# Nanobody mutants against an Immunity protein 30 domain-containing protein

Target, an Immunity protein 30 domain-containing protein from Bacillales: MKLVEKLNSIFSMDDEVEKENAIEAIGDILEYGGLDTNEIIEGVNSLISYVVLEKNDTLKESILHTINNAIVYQNVAAEISLDVFIPYISSLKVEYLTYVISFLGFSGNHKYVPILETFLIHPSKEIQEAAKEALSEIKYRNSNIKE

Starting nanobody (the binder, numbered sequentially rather than by an antibody scheme): EVQLVESGGGLVQPGGSLRLSCAASGRTDSTRIMAWFRQAPGQEREFVAGIYLRGGTTLYADSVRGRFTNSRDNSKNTLYLQMNSLRAEDTAVYYCAAADWRGPFILSLLSNYDYWGQGTLVTVSS

This is the structural model for those sequences.
């Protein structure tokens, strides 16, 4: 069964605890690897589209953690639809915003520099540090490409 | 419950190399990130390099990129920092740190780390 199909089945569940546990199990699979890269990208894009609409804080965190595992362990951040987060970024609680800032950094995409720079003066020290790390990562990846 | 012991520090000439080791013991199966920090005399502790243990993804401070390399021995519970092209400004006590913290893993954020080693001194001097 393809990852997207498995995710569609999980998100159709009525029981929020079962759904959360199933999402966490997907996160474990993405941490260990073994899936086709295109399957991972499609699955992660599905997770992103779901999480921006999710109202349950516990489930939202589980979905973000699962996306994080794919980005960190499968190196797909440059290939996934991170722009979907941008309209929602100003309304995210600190812990969720920290995830998204990290994702933008791993993407290596220079287009996110302006929004990341706005976070350097954020009231939360955690957000400031996340933005610094994300900006450093984008700078590094672009300097390796451009010399 | 996780113990970290650094080794491999010493005196080295500018341009030289050293390899630091951080041996982890105790309940390490839940540990997700490890990092190297350093503290020069009169300075605050600063991030050097960090790693996500399962995937091996590594981030580096800008000042060490291209010169330092994190690596891990899969058969040992040991993190290595290979330091090449050493400079006088690399002189510091180097600390290993680890965390069980779920994420997001901001590797450079000092407060994310729960476990710390005692440090190993690196002196770069002619």
């Amino acid at each position: 069964m393809k990852l997207v199909e498995k995710l569609n089945s999980i998100f159709s569940m009525d029981d929020e605890v079962e759904k959360e546990n199933a999402i966490e199990a997907i996160g474990d699979i993405l941490e260990y690897g073994g899936l086709d890269t295109n399957e991972i990208i499609e699955g992660v894009n599905s997770l992103i589209s779901y999480v921006v609409l999710e109202k349950n804080d516990t489930l939202k965190e589980s979905i973000l953690h699962t996306i994080n595992n794919a980005i960190v362990y499968q190196n797909v951040a440059a290939e996934i639809s991170l722009d979907v987060f941008i309209p929602y970024i100003s309304s995210l609680k600190v812990e969720y915003l920290t995830y998204v800032i990290s994702f933008l950094g791993f993407s290596g995409n220079h287009k996110y520099v302006p929004i990341l720079e706005t976070f350097l003066i954020h009231p939360s020290k955690e957000i400031q540090e996340a933005a610094k790390e994300a900006l450093s990562e984008i700078k590094y990846r672009n300097s390796n490409i451009k010399e | 419950e996780v113990q970290l012991v650094e080794s491999g520090g010493g005196l080295v000439q500018p341009g030289g190399s050293l390899r630091l080791s951080c041996a982890a013991s105790g309940r390490t199966d839940s540990t997700r990130i490890m990092a190297w920090f350093r503290q020069a005399p009169g300075q605050e502790r600063e991030f050097v390099a960090g790693i996500y243990l399962r995937g091996g993804t590594t981030l580096y401070a800008d000042s060490v990129r291209g010169r330092f390399t994190n690596s891990r021995d899969n058969s040992k519970n040991t993190l290595y920092l290979q330091m090449n092209s050493l400079r006088a400004e690399d002189t510091a006590v180097y600390y290993c740190a680890a965390a069980d913290w779920r994420g997001p893993f901001i590797l450079s954020l000092l407060s994310n780390y729960d476990y710390w080693g005692q440090g190993t001194l690196v002196t770069v001097s002619s």

All structures and outcomes below were predicted by computation, and none was measured experimentally.

## T31I and D100S

Neither Thr31 in the binder's CDR1 nor Asp100 in its CDR3 made steady contact with the target. With both mutated, predicted binding improved over the starting sequence. Ile31 and Ser100 also lacked steady contacts, although binder Thr57 now packed against target Phe106. The benefit may have been indirect and could not be assigned to either mutation. This mutant became the parent sequence.

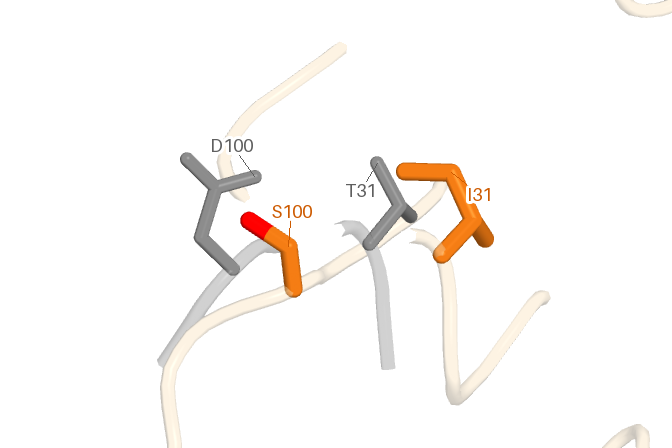
T31I and D100S, with no target residue near enough to draw; close-ups show old side chains in gray, new ones in orange and target residues in blue. Each close-up shows one of several predicted models, with close polar atoms joined by dashes; the text goes by what most predictions agree on, which may be fewer bonds.

## R102K

Binder Arg102 in CDR3 formed salt bridges with target Glu24 and Glu61 and packed against His65. The lysine mutant was predicted to be affinity-reducing. Lys102 kept the Glu24 and His65 contacts but lost Glu61, suggesting that arginine's broad guanidinium group was better able to span both carboxylates.

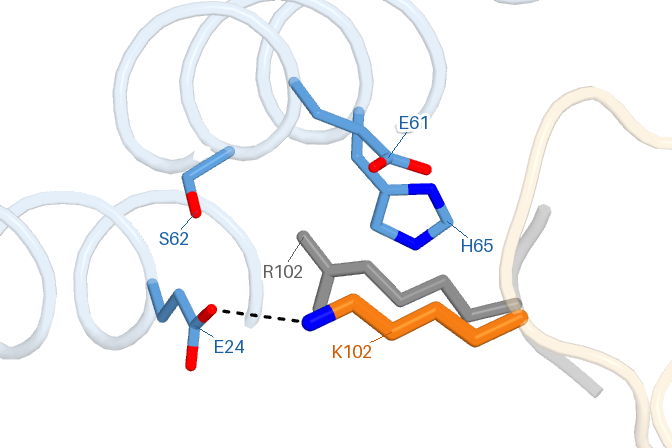
R102K with target Glu24, Glu61, Ser62 and His65.

## R54T and R102G

Binder Arg54 in CDR2 lay against target Glu31, Tyr32 and Tyr73, while Arg102 bridged Glu24 and Glu61. Introducing R54T and R102G greatly decreased predicted affinity. No reliable binding pose emerged. Removing two long, positive side chains from an acidic surface was a plausible cause, but their separate contributions were unresolved.

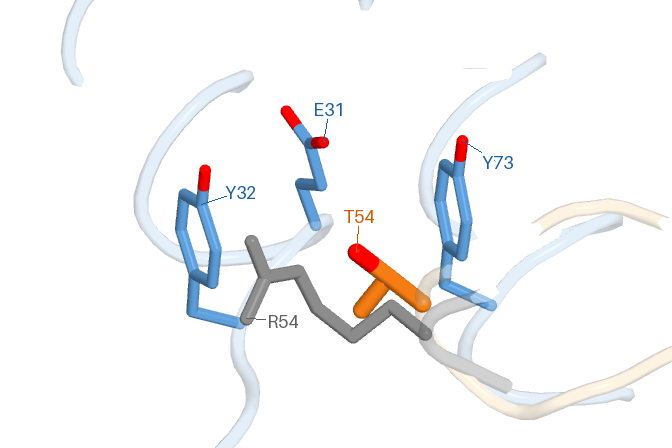
R54T with target Glu31, Tyr32 and Tyr73.

## R102Y

Here the binder's Arg102, partner of target Glu24, Glu61 and His65, was replaced by tyrosine. Predicted binding worsened, and the mutant could not be placed confidently on the target. A neutral aromatic ring cannot form salt bridges, so bulk was probably no substitute for charge.

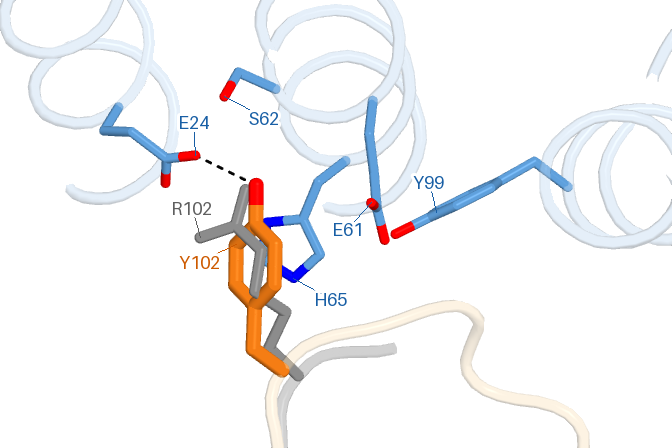
R102Y with target Glu24, Glu61, Ser62, His65 and Tyr99.

## S108T

Binder Ser108 in CDR3 hydrogen-bonded to target Glu133 through both backbone and side chain. With S108T in place, predicted binding was weaker than for the parent sequence, and the pose was uncertain. Threonine retains the hydroxyl, but its extra methyl group may have disturbed the hydrogen-bond geometry.

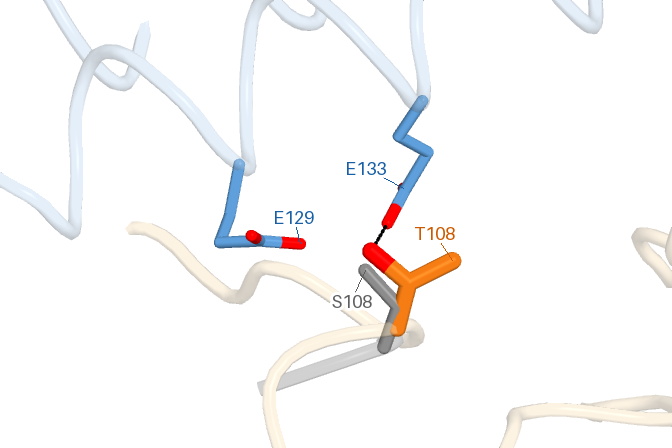
S108T with target Glu129 and Glu133.

## T57N

Binder Thr57 in CDR2 rested against target Phe106. On mutation to asparagine, predicted binding deteriorated relative to the parent sequence. Asn57 had no persistent target contact, perhaps because a polar amide suited the aromatic ring less well than threonine's methyl group.

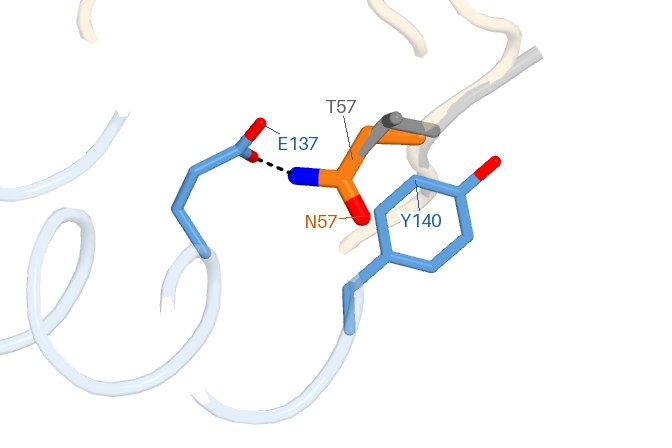
T57N, with the old binder superimposed on the new pose, and target Glu137 and Tyr140.

## L107K

Binder Leu107 in CDR3 contacted the target through a backbone hydrogen bond to Glu133. The lysine mutant was predicted to be strongly affinity-reducing. It yielded no dependable pose, even though lysine offers the same backbone group. The leucine side chain may therefore have helped to shape the loop.

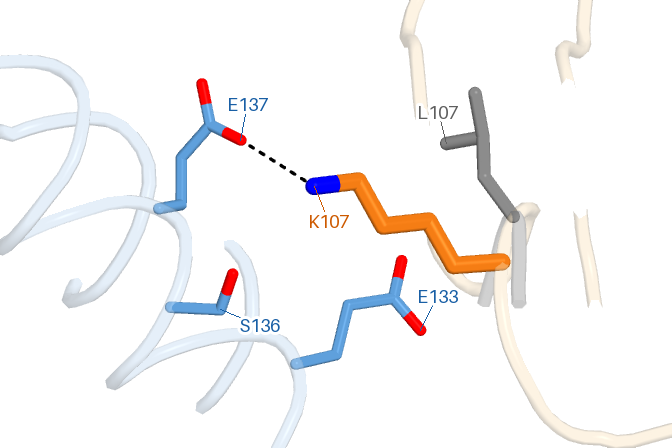
L107K with target Glu133, Ser136 and Glu137.

## Y52V

Binder Tyr52 in CDR2 packed against target Val72, Tyr73 and Phe106. Introducing Y52V increased predicted affinity. Val52 touched only Val72 and Tyr73, but binder Phe105 now packed against these two residues as well. The smaller side chain probably made room for this CDR3 ring on the hydrophobic patch. Y52V was added to the parent sequence.

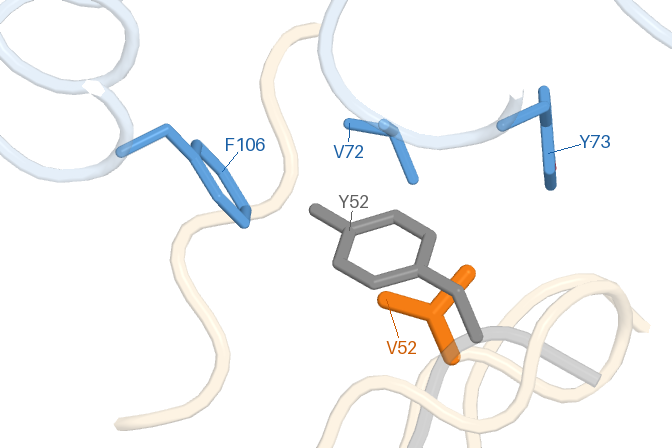
Y52V with target Val72, Tyr73 and Phe106.

## I106L

Binder Ile106 in CDR3 sat against target Thr98, Ser102 and Ala130. Predicted binding with I106L worsened. Leu106 kept Ser102 and Ala130 but exchanged Thr98 for Glu133. Because the two side chains are isomers, the result suggested that this site preferred isoleucine's branching near the backbone.

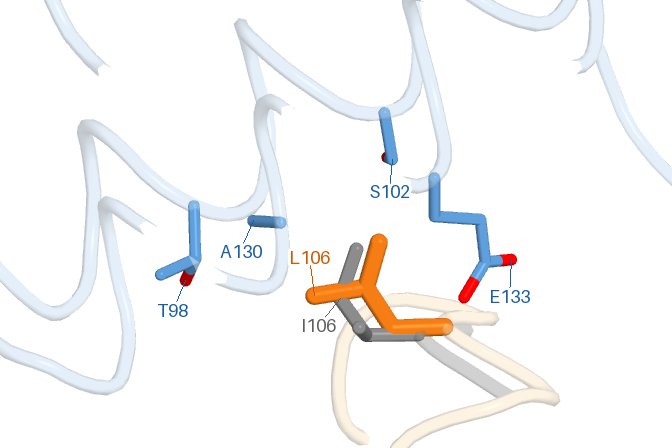
I106L with target Thr98, Ser102, Ala130 and Glu133.

## L59R

Binder Leu59 in CDR2 lay against target Glu133 and Glu137. With L59R in place, predicted binding was stronger than for the parent sequence. Arg59 formed salt bridges with both glutamates and packed against target Phe106, as did binder Phe105. Giving the carboxylates a polar partner apparently outweighed the nearby like charge of target Arg141. L59R was carried into the parent sequence.

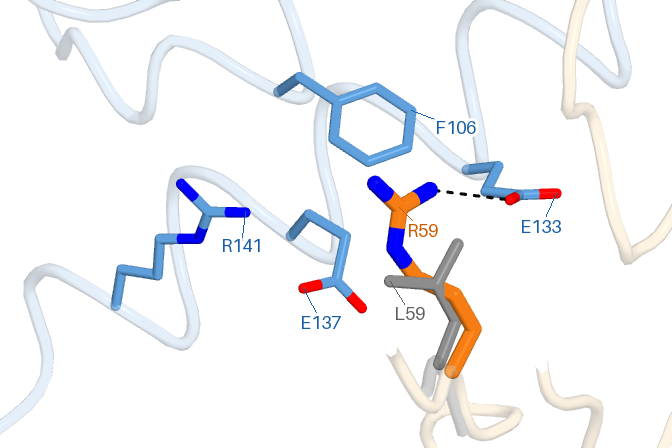
L59R with target Phe106, Glu133, Glu137 and Arg141.

## T58I

Binder Thr58 in CDR2 only grazed target Glu137. On mutation to isoleucine, predicted binding held steady relative to the parent sequence. Ile58 made no lasting target contact, consistent with a peripheral position, and the mutation was not retained.

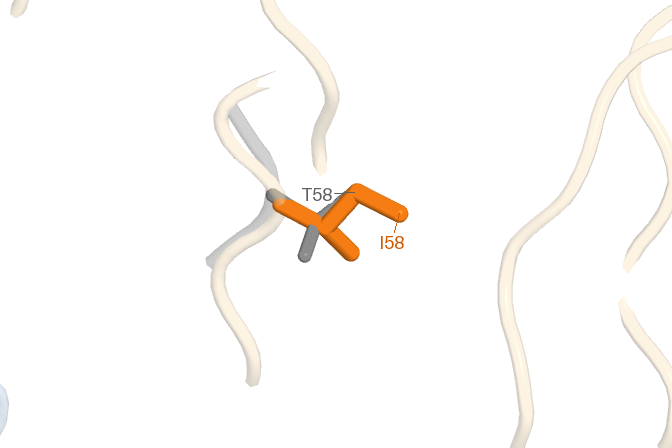
T58I, with no target residue near enough to draw.

## L107K with Val52 and Arg59 present

L107K was tested on the updated parent sequence, in which binder Leu107 still bonded to target Glu133 through its backbone. The mutant was again predicted to be strongly affinity-reducing, and its pose was unresolved. The changes in CDR2 had evidently not made lysine tolerable here.

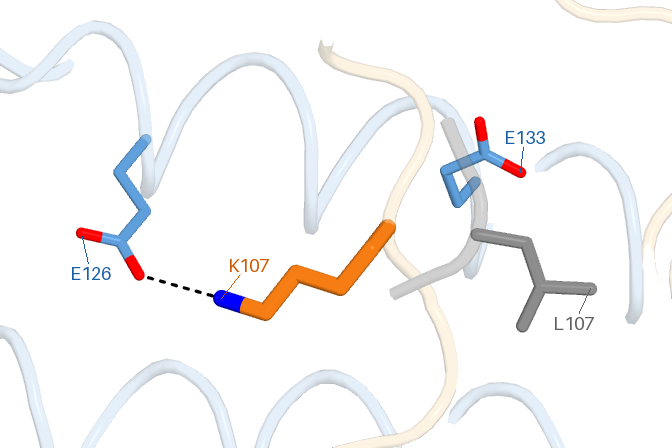
L107K with target Glu126 and Glu133.

## L107H

Binder Leu107, with its backbone bond to target Glu133, was next changed to histidine. Introducing L107H sharply decreased predicted affinity. His107 preserved that bond and added packing and another hydrogen bond to Glu133, while binder Phe105 lost contact with target Tyr73. These contacts did not readily explain so large a loss, although a polar replacement may have unsettled CDR3.

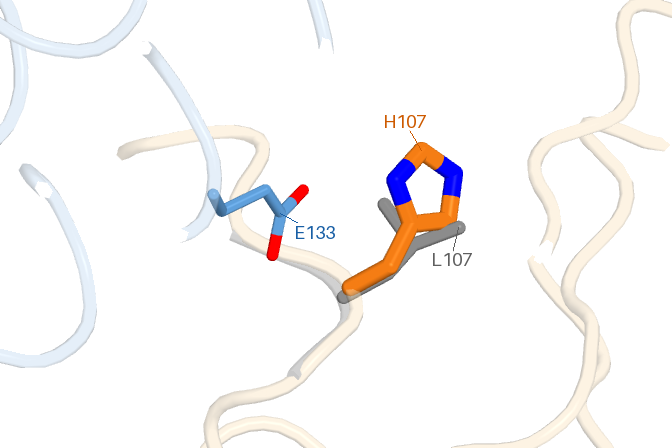
L107H with target Glu133.

## R54K and T57R

Binder Arg54 hydrogen-bonded to the backbone of target Glu31 and Tyr32 and packed against Tyr73, while binder Thr57 by now only brushed Phe106. Predicted binding with R54K and T57R worsened. Lys54 kept the Glu31 and Tyr73 contacts but lost the bond to Tyr32. Arg57 bonded to target Asn75 and packed against Phe106, but lay near target Arg141. The lost bond, charge repulsion or both could have been responsible.

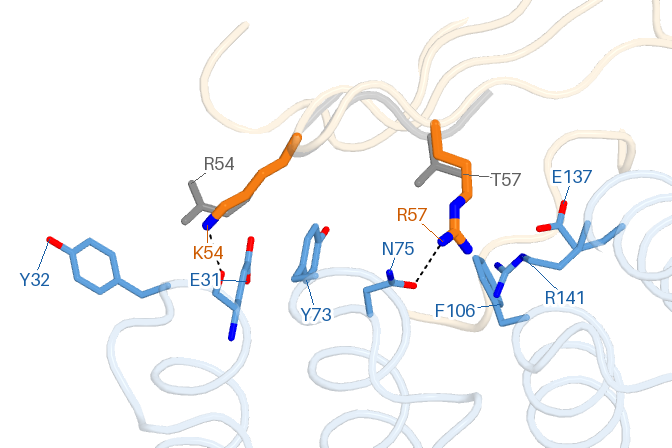
R54K and T57R with target Glu31, Tyr32, Tyr73, Asn75, Phe106, Glu137 and Arg141.

## P104M and F105H

In the binder's CDR3, Pro104 packed against target Thr98 and Tyr99, and Phe105 against Val72, Tyr73 and Phe106. With P104M and F105H in place, predicted binding was far weaker than for the parent sequence. The loop rearranged, with Met104 moving to target Tyr73 and His105 to Thr98, Tyr99 and Ser102. Loss of proline's rigidity or of phenylalanine's hydrophobic ring may have contributed, but neither mutation was tested alone.

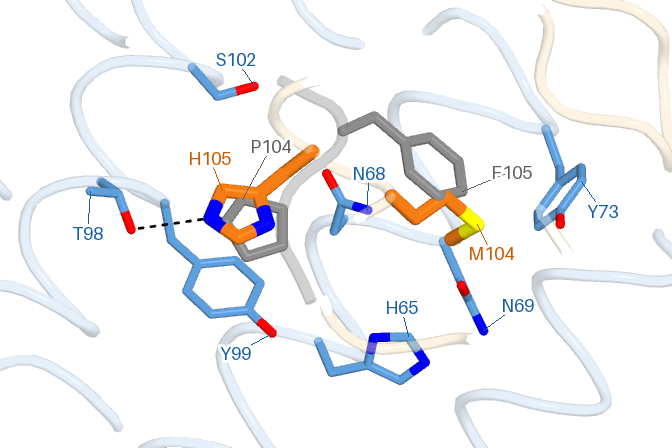
P104M and F105H with nearby target residues, including Tyr73, Thr98, Tyr99 and Ser102.

## L107R

Arginine was substituted for binder Leu107, whose backbone bonded to target Glu133. Predicted binding deteriorated greatly relative to the parent sequence, and no credible pose was found. Together with the lysine and histidine mutants, this suggested a need for a nonpolar side chain despite the neighboring glutamate.

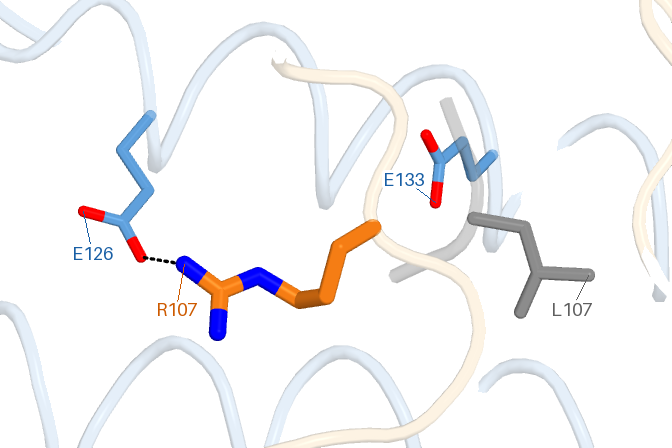
L107R with target Glu126 and Glu133.

## R59H

Binder Arg59 formed salt bridges with target Glu133 and Glu137, packed against Phe106 and lay near Arg141. The histidine mutant was predicted to be roughly affinity-neutral. His59 packed against both glutamates and hydrogen-bonded to Glu137. A polar hydrogen-bond donor thus seemed sufficient, perhaps because avoiding repulsion from target Arg141 offset the lost salt bridges. Arg59 was kept.

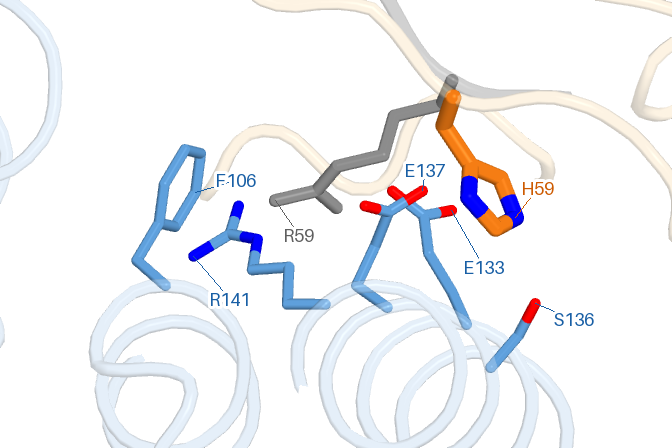
R59H with target Phe106, Glu133, Ser136, Glu137 and Arg141.

## Final sequence and target preferences

The best design combined T31I, Y52V, L59R and D100S. It had a confidently modelled interface and was predicted to bind far better than the starting nanobody.

Final sequence: EVQLVESGGGLVQPGGSLRLSCAASGRTDSIRIMAWFRQAPGQEREFVAGIVLRGGTTRYADSVRGRFTNSRDNSKNTLYLQMNSLRAEDTAVYYCAAASWRGPFILSLLSNYDYWGQGTLVTVSS

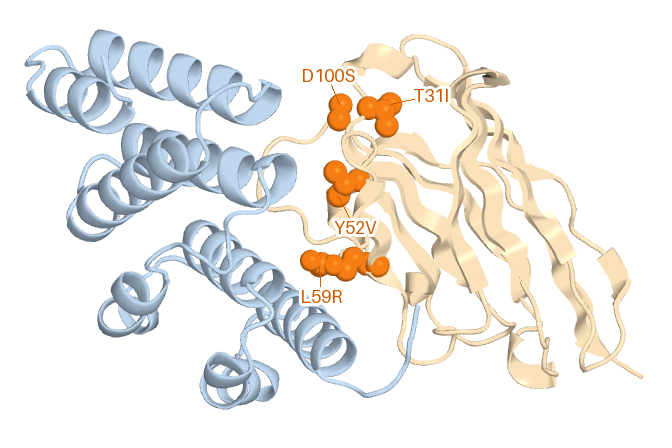
The final complex, with the target in pale blue, the binder in pale orange and side chains that differ from the start as orange spheres.

The predictions favored basic or hydrogen-bonding side chains opposite the target's acidic sites. Arginine was preferred at binder position 102, where it spanned Glu24 and Glu61, and either arginine or histidine served at position 59, facing Glu133 and Glu137. Binder Ser108 and the Leu107 backbone also engaged Glu133. Binder Arg54 bonded to the backbone of target Glu31 and Tyr32, although it was never mutated alone. Untested contacts joined binder Arg32 to target Tyr73, framework Asp62 and Arg65 to target Ser136, and binder Leu109 to target Glu126 and Glu129.

Between the acidic sites, the predictions favored closely fitting nonpolar side chains. Binder Phe105 covered target Val72, Tyr73 and Phe106 once valine had replaced tyrosine at position 52. Binder Pro104 met target Thr98 and Tyr99, and binder Ile106 fitted against Thr98, Ser102 and Ala130.

The predictions most consistently disfavored polar or basic replacements for binder Leu107, and also went strongly against the pairs R54T with R102G and P104M with F105H. Even the conservative mutations R102K, I106L, S108T and T57N lowered predicted affinity, so chemical similarity was no assurance of a fit on this surface.